Designing an antibody Fv against a TPR_REGION domain-containing protein from Onchocercidae

The target sequence, possibly a single domain of this protein: MEWRNELDLYESGLQVCPNNAKIHYNIAKIMADNGDINRATVNYINALRLNPTYENAMNNLANIYLKYDRNIEAEQLLRKAIKIRPSFAAAWMNLGLAQLAQKRYKVNI

The starting Fv, with its heavy chain (HC) and light chain (LC) each numbered sequentially: VH: QVQLVQSGAEVKKPGASVKVSCKASGYTFTKPAIHWVRQAPGQGLEWMGETIEYVDLITYNEKFKGKATMTRDTSTSTAYMELSSLRSEDTAVYYCTIQKNVDIGFEYWGQGTLVTVSS VL: DIVMTQTPLSLSVTPGQPASISCRSSQSLDDSGGGTYLEWYLQKPGQSPKLLIYKVSNRFSGVPDRFSGSGSGTDFTLKISRVEAEDVGVYYCFQRDVLPPTFGQGTKLEIK

Here is the predicted structure of the unmutated complex.
Amino acid sequence: MEWRNELDLYESGLQVCPNNAKIHYNIAKIMADNGDINRATVNYINALRLNPTYENAMNNLANIYLKYDRNIEAEQLLRKAIKIRPSFAAAWMNLGLAQLAQKRYKVNI
Amino acid sequence: QVQLVQSGAEVKKPGASVKVSCKASGYTFTKPAIHWVRQAPGQGLEWMGETIEYVDLITYNEKFKGKATMTRDTSTSTAYMELSSLRSEDTAVYYCTIQKNVDIGFEYWGQGTLVTVSS
Amino acid sequence: DIVMTQTPLSLSVTPGQPASISCRSSQSLDDSGGGTYLEWYLQKPGQSPKLLIYKVSNRFSGVPDRFSGSGSGTDFTLKISRVEAEDVGVYYCFQRDVLPPTFGQGTKLEIK
């Protein structure tokens, strides 16, 4: 119930400021933490529509993609996140996971 | 005024590929999402996927993953959708449409491109 | 995928009379983090679809006030208070709350 109350607060904020990328990002985090990965993905994408350089949203969306074996898409997002913030340790770690997963599924080169 | 002008109708044989273009004009907005929607003859609308140019993010409907390849050329303000290994069930009108606002939806639509796949 | 079911699939209306189109989703749309992204589109004969209503009840710019949307959860409605000849076409509900976004099967409106 606490996460529902927090979600209700962010949703009310969107009724006032519908183009706030951080609100979409925070909603996506809550949705992901509560297992609603599909709606989390929608909200991370909305955050990136509103702020195309939102490196935290890129990293978190890439993490979702890694969980569904979408490793090429994850790598593309993570490379952009790292270009924006080279010190982003979580993004570097996730990039390594994406590259490792791709090598495990390659048959030839 | 934003306008989307799509390439002309195509007639293709099974197994071929086709590349539909969607050129934006009056395009002063940075980084809008471009979506692709198809409509088989006499049938309803079906969302195929979207691209967000600045992020280079592509989201496909899983039904069309592997069938459709969506790309963009920023220098010409043109989006492309390539359909591979065409089959008769790929016969449809293909629309491009722009979403520039999270809340509002698909404000601007291309005129549609009929792709006919016949043996 | 969320299935959007429209009723009726075909509607024949005398000009000046009201029309109502129902759209039911196979799961609730009220749990979207960004609000309820439920839209209505009209495709006039030989034309591309055009946006009528967004976020359940908001009329898009230039849409006459005889069009209204309502609903929540799984049940959504488009109403036309007084049908005019220019309203002929196929009406689609559309959800983009959950991936993949999905259209209803369409409701054809004709003039009697």

Every structure and binding effect described here is computed rather than measured.

Which way does predicted affinity move with HC N101S, LC S28N and LC L99E? Downward, so the starting Fv remains the working design. LC L99 hydrogen bonds through the backbone to target N38 and rests against T41 and V42, whereas glutamate touches N38 and T41 but loses the bond and V42. A charge may suit that spot poorly, though the mutations are not separated. LC N28 keeps the backbone hydrogen bond to target R39, HC S101 loses a faint contact with target N19, and the salt bridge from LC D97 to target R39 disappears.

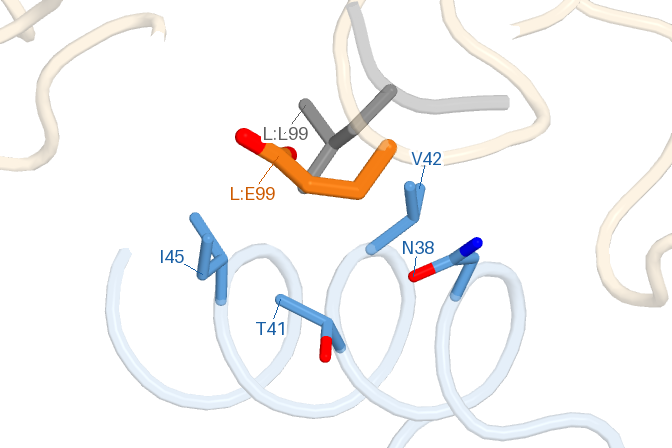
LC L99E beside target N38, T41, V42 and I45, with the old side chain gray, the new one orange and the target's residues blue. Here and below, any dashes link polar atoms that lie close in one sampled model; some don't hold up in repeat predictions, and the text doesn't count them.

Do LC S32W, LC D97Y and LC V98Y raise predicted binding? They do, and all three enter the working design. Where serine only grazed the target, LC W32 lies against its I27, I30 and M31, a nonpolar helical patch that plausibly suits a large ring. LC Y97 trades the salt bridge with target R39 for a hydrogen bond and packing, while LC Y98 covers target N38 and R39 as valine did. The pose also shifts, bringing LC Y37 onto target H24, so no single mutation can take the credit.

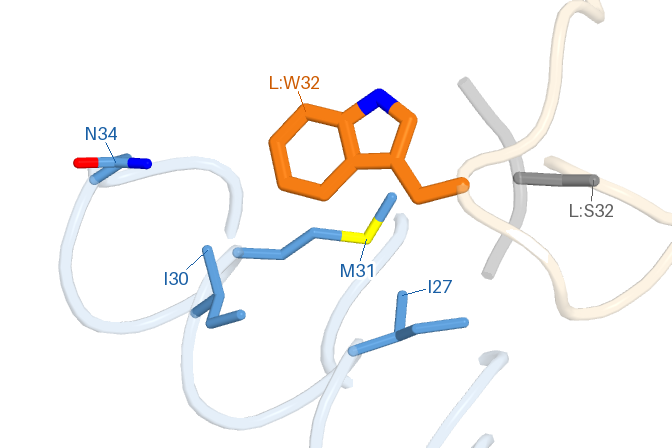
LC S32W near target I27, I30, M31 and N34, with the old binder laid onto the new pose.

What is the computed verdict on HC E50Q, LC Y97F and LC L99R? Strongly unfavorable, and the variant is dropped. It cannot be placed reliably on the target, so any explanation rests on the old contacts. HC Q50 lacks the charge that paired with target R49, LC F97 lacks a hydroxyl that may have bonded to target R39, and LC R99 puts a charge where leucine met target T41 and V42.

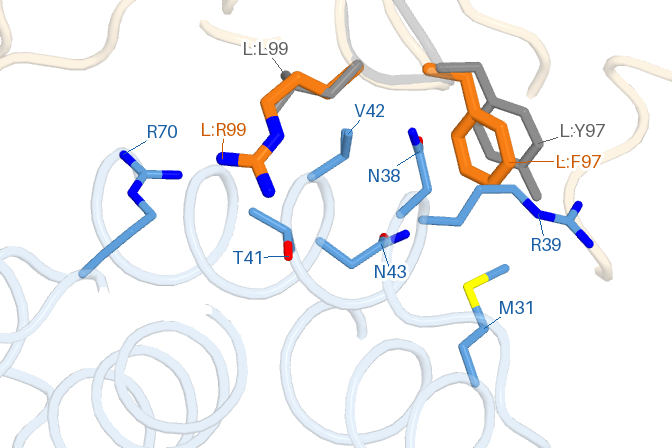
LC L99R and LC Y97F, laid onto the earlier pose, near target N38, R39, T41 and V42.

Where does modelled affinity go with HC Y54R, HC Q99M and LC G34R? Down, and none is kept. HC R54 still meets target P52, and HC M99 still lies against target R49 but without glutamine's hydrogen bond. LC R34 reaches target E11, and in the shifted pose LC W32 leaves target I27 and I30 for R4 and L7. Either the missing bond or the displaced tryptophan could account for the decline.

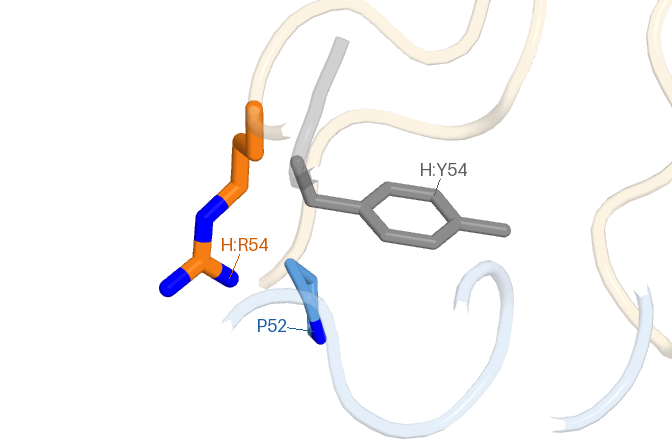
HC Y54R beside target P52, with the old binder laid onto the new pose.

Does LC G33N strengthen predicted binding? It doesn't; it weakens it, so glycine stays. Glycine skims target I23 and I27, and asparagine only skims E11 and Q15. The binder moves, and LC Y37 loses both its hydrogen bond and its packing with target H24. The larger polar side chain seems to disturb the loop without earning a firm contact of its own.

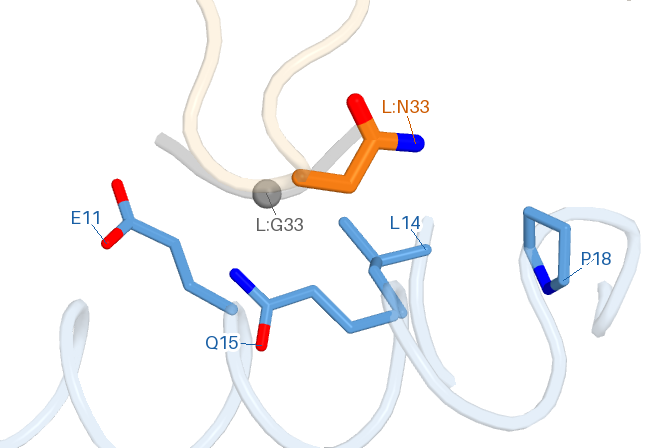
LC G33N near target E11, L14, Q15 and P18, with the old binder laid onto the new pose.

How do the predictions judge HC P32A, HC K100P and LC Y98V? Unfavorably: binding is expected to be much weaker, and the working design stands. Both new HC residues merely brush target R49, and LC V98 keeps target R39 but lets go of N38. As the pose shifts, HC E50 loses its salt bridge to target R49 and LC W32 slips off target I27. Removing one proline and adding another may reshape the HC loops around that arginine.

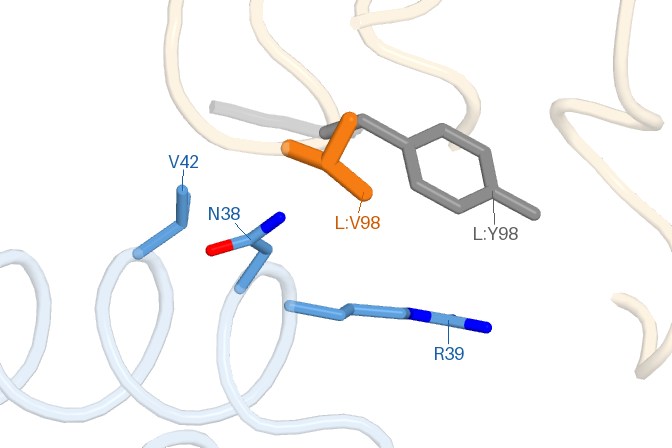
LC Y98V beside target N38, R39 and V42.

In which direction does LC Y97N take predicted affinity? Upward, and it joins the working design. Tyrosine bonded to target R39 and lay against it, while asparagine hardly reaches R39 or V42. In the new pose, however, LC D30 gains a backbone hydrogen bond to target R39 and LC D31 bonds to target N43, although LC W32 loses target I27. The smaller residue probably helps indirectly, by letting the neighboring CDR-L1 loop settle against the helix.

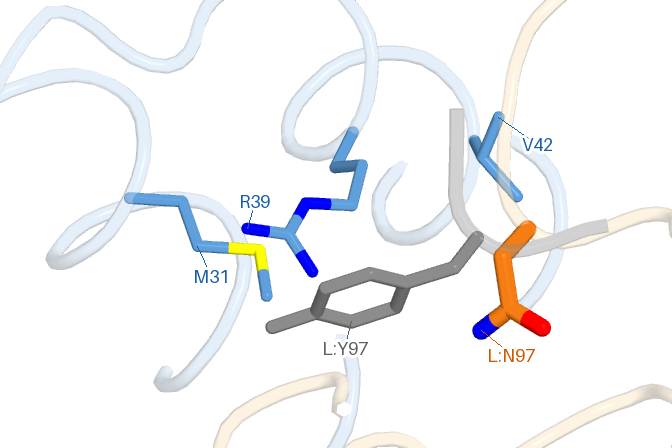
LC Y97N beside target M31, R39 and V42.

Is binding expected to rise with HC L57V, HC I58L and LC L99I? No, it is expected to fall, and the variant is set aside. HC L57 lay against target I45 and Y65, which the shorter valine no longer reaches. HC L58 picks up contacts with both, but the pose moves and HC D56 loses its salt bridge to target K80. LC I99 preserves leucine's contacts, which suggests, without proving it, that the cost lies in the HC mutations.

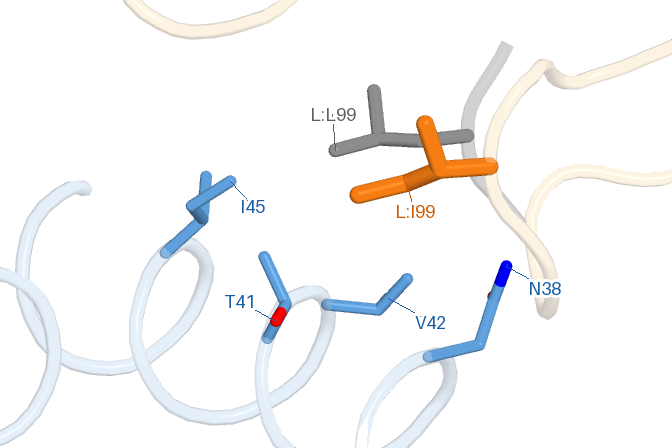
LC L99I beside target N38, T41, V42 and I45.

What is the modelled verdict on HC D56S, LC Y37A and LC L99F? Very unfavorable, with no dependable pose, and nothing is carried forward. Serine cannot replace the salt bridge from HC D56 to target K80, and alanine removes the LC Y37 ring that lightly touched target H24 and N46. Phenylalanine may be too bulky for leucine's place on target T41 and V42. Which of these matters most is unresolved.

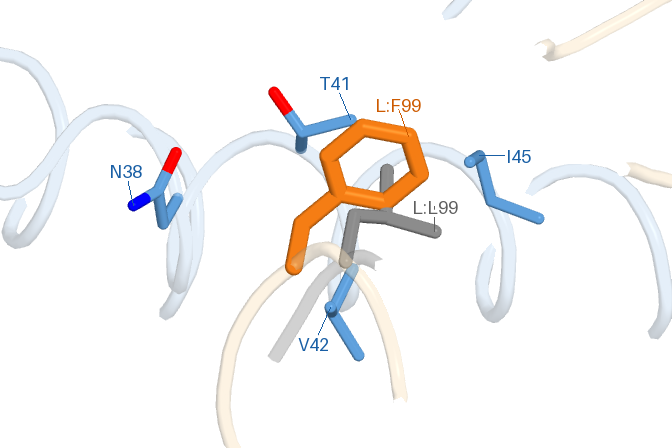
LC L99F beside target N38, T41, V42 and I45.

Which way does computed affinity move with HC H35Y? Nowhere much, so histidine is retained. Tyrosine turns a marginal contact with target R49 into a hydrogen bond. That arginine already has HC E50 and HC Q99 as partners, so another polar partner may have little to add.

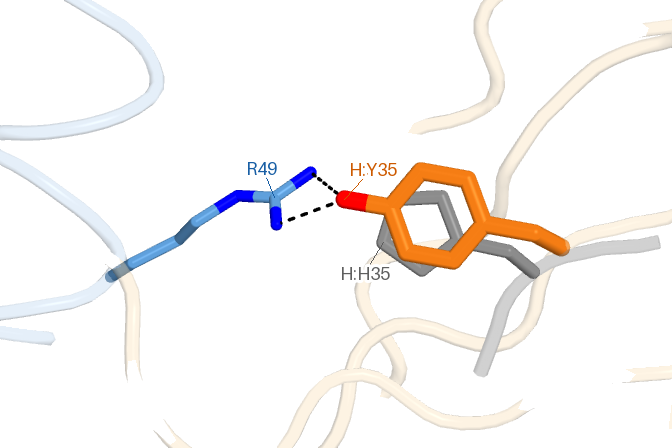
HC H35Y beside target R49.

Do HC V55A, HC V102L and LC Y98D improve predicted binding? They don't; they lower it and are discarded. HC A55 gives up valine's nonpolar contacts with target L48 and P52. HC L102 keeps target N46 and L50 but exchanges R49 for H24. LC D98 stays on target R39, loses N38 and sits close to the similarly charged target D36. Lost packing and charge repulsion are both plausible causes.

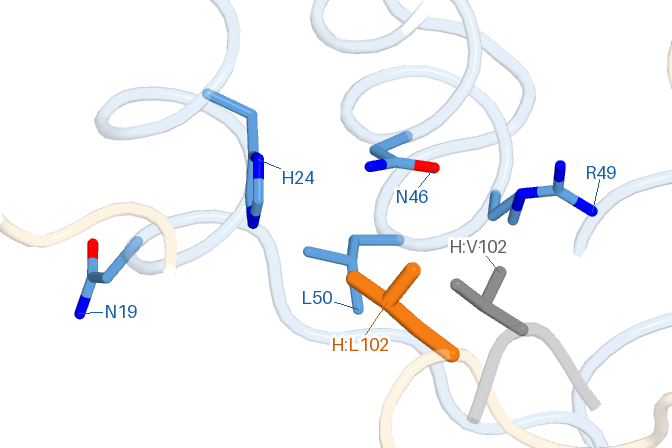
HC V102L among target N19, H24, N46, R49 and L50.

What is the binding verdict on HC I52L, HC Y54L and LC D31N? Favorable: predicted binding is stronger, and the working design takes all three. HC L52 keeps isoleucine's contact with target R49 and adds L48, perhaps because its different branching fits the helix better. HC L54 rests on target P52 as tyrosine did, and LC N31 maintains the hydrogen bond to target N43 without a charge. The added nonpolar contact is the visible difference, but its share of the gain is unknown.

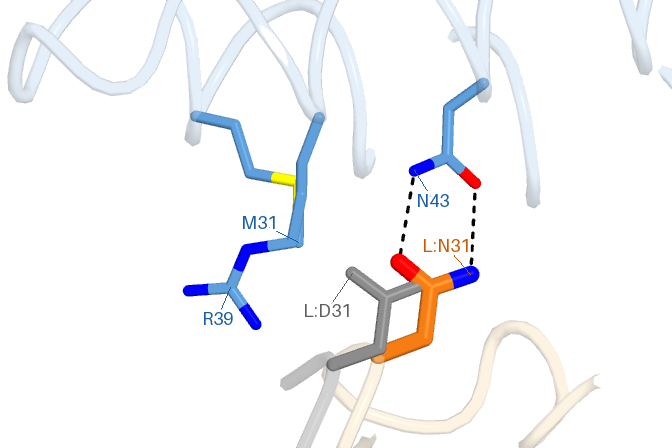
LC D31N beside target M31, R39 and N43.

Where does predicted affinity go with LC Y98A? It stays about level, and tyrosine remains. Alanine still touches target N38 and R39. New hydrogen bonds from LC Q27 and LC S28 to target R39 appear as the one from LC D30 goes, and some HC packing on target L48 and R49 is lost. These changes may cancel, and the ring itself appears dispensable.

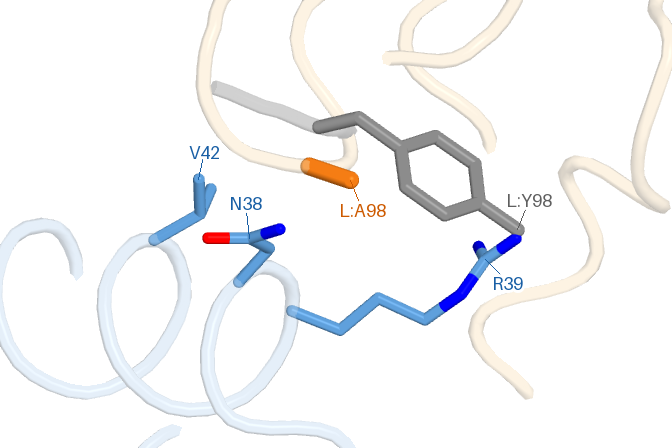
LC Y98A beside target N38, R39 and V42.

Does LC L99G raise modelled binding? It doesn't; it lowers it sharply, so leucine is kept. The backbone hydrogen bond to target N38 survives, but glycine has no side chain to cover T41 and V42. Farther away, HC L57 loses target L61 and LC W32 loses target I30. As the only mutation in this variant, it points to leucine's nonpolar bulk as an anchor that may also steady the wider interface.

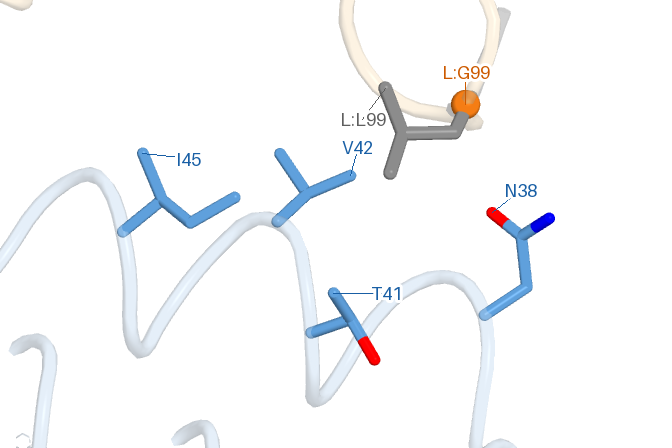
LC L99G beside target N38, T41, V42 and I45.

How do HC E50S, HC L52V and HC V102K fare in the predictions? Very poorly, and the working design is unchanged. No trustworthy pose emerges, but all three original residues contacted target R49. Serine removes the salt bridge, valine shortens the side chain that also reached target L48, and lysine brings a positive charge toward the arginine. Together they probably dismantle its binding site.

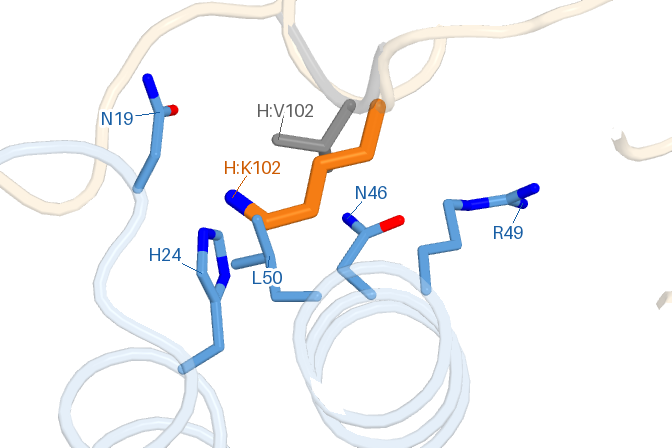
HC V102K, laid onto the earlier pose, near target N19, H24, N46, R49 and L50.

In which direction does LC G33A move expected affinity? Neither, to any real extent, and glycine stays. The added methyl group firms up a glancing contact with target I27, but LC N31 loses its bond to target N43 and HC V102 comes off target R49. The position seems to tolerate a very small side chain without profiting from it.

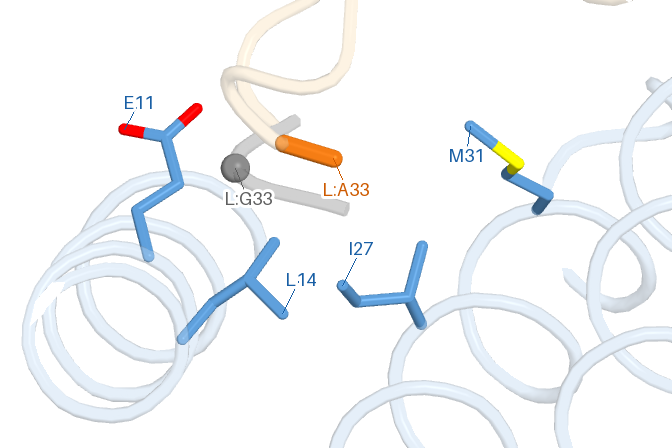
LC G33A near target E11, L14, I27 and M31.

Is HC Q99R predicted to increase binding? No, it is predicted to weaken it greatly, and it is rejected. Glutamine hydrogen bonded to target R49 and lay against it, whereas arginine sets one positive charge beside another. Repulsion and the lost contacts are the likely causes, and a new hydrogen bond from LC Y98 to target R39 does not make up for them.

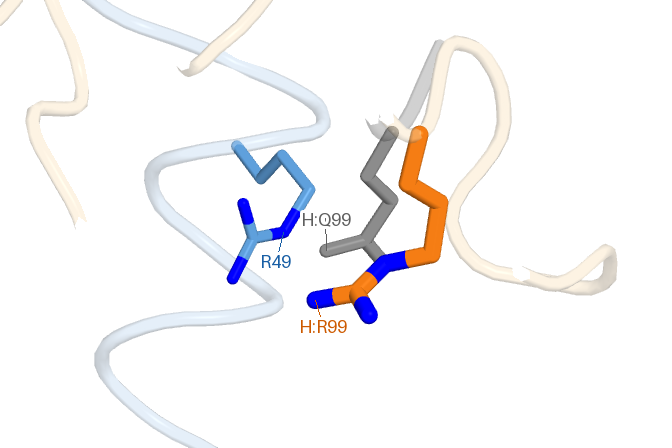
HC Q99R beside target R49, with the old binder laid onto the new pose.

Which design comes out best overall? The one carrying HC I52L, HC Y54L, LC D31N, LC S32W, LC D97N and LC V98Y relative to the start. It is predicted to bind far better than the starting Fv, and its interface is modelled with confidence.

Its sequence is: VH: QVQLVQSGAEVKKPGASVKVSCKASGYTFTKPAIHWVRQAPGQGLEWMGETLELVDLITYNEKFKGKATMTRDTSTSTAYMELSSLRSEDTAVYYCTIQKNVDIGFEYWGQGTLVTVSS VL: DIVMTQTPLSLSVTPGQPASISCRSSQSLDNWGGGTYLEWYLQKPGQSPKLLIYKVSNRFSGVPDRFSGSGSGTDFTLKISRVEAEDVGVYYCFQRNYLPPTFGQGTKLEIK

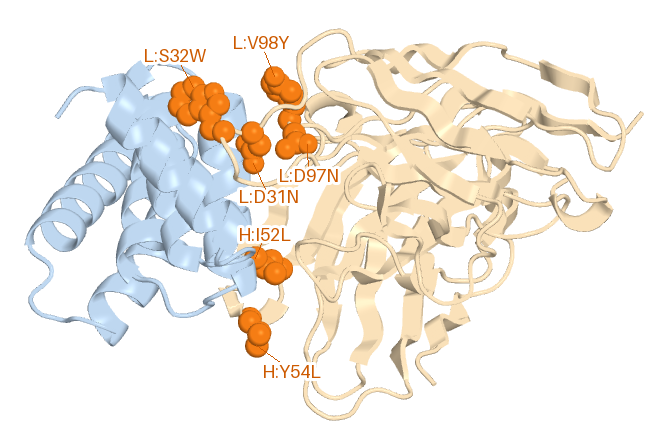
The whole final complex, with the target pale blue, the binder pale orange and the side chains that differ from the start as orange spheres.

What does this target want from a binder? The predictions favor surrounding target R49 with an acid at HC 50, a neutral hydrogen-bonding glutamine at HC 99 and aliphatic side chains at HC 52 and HC 102. Nearby, they favor nonpolar residues at HC 54, HC 55 and HC 57 over target P52, L48, I45 and Y65, and an acid at HC 56 for target K80. Of these positions, only HC 99 is tested alone.

On the LC, the predictions favor leucine at 99 against target T41 and V42, and asparagine over tyrosine at 97, each supported by a single mutation. Combined mutations support tryptophan at LC 32 on target I27, I30 and M31, with a hydrogen-bonding residue at LC 31 facing target N43. LC 98 accepts tyrosine or alanine, and LC 33 is best kept tiny. The predictions argue most clearly against a positive charge beside target R49 and against stripping the side chain from LC 99, and more tentatively against an acid near target D36 or shorter nonpolar side chains in CDR-H2.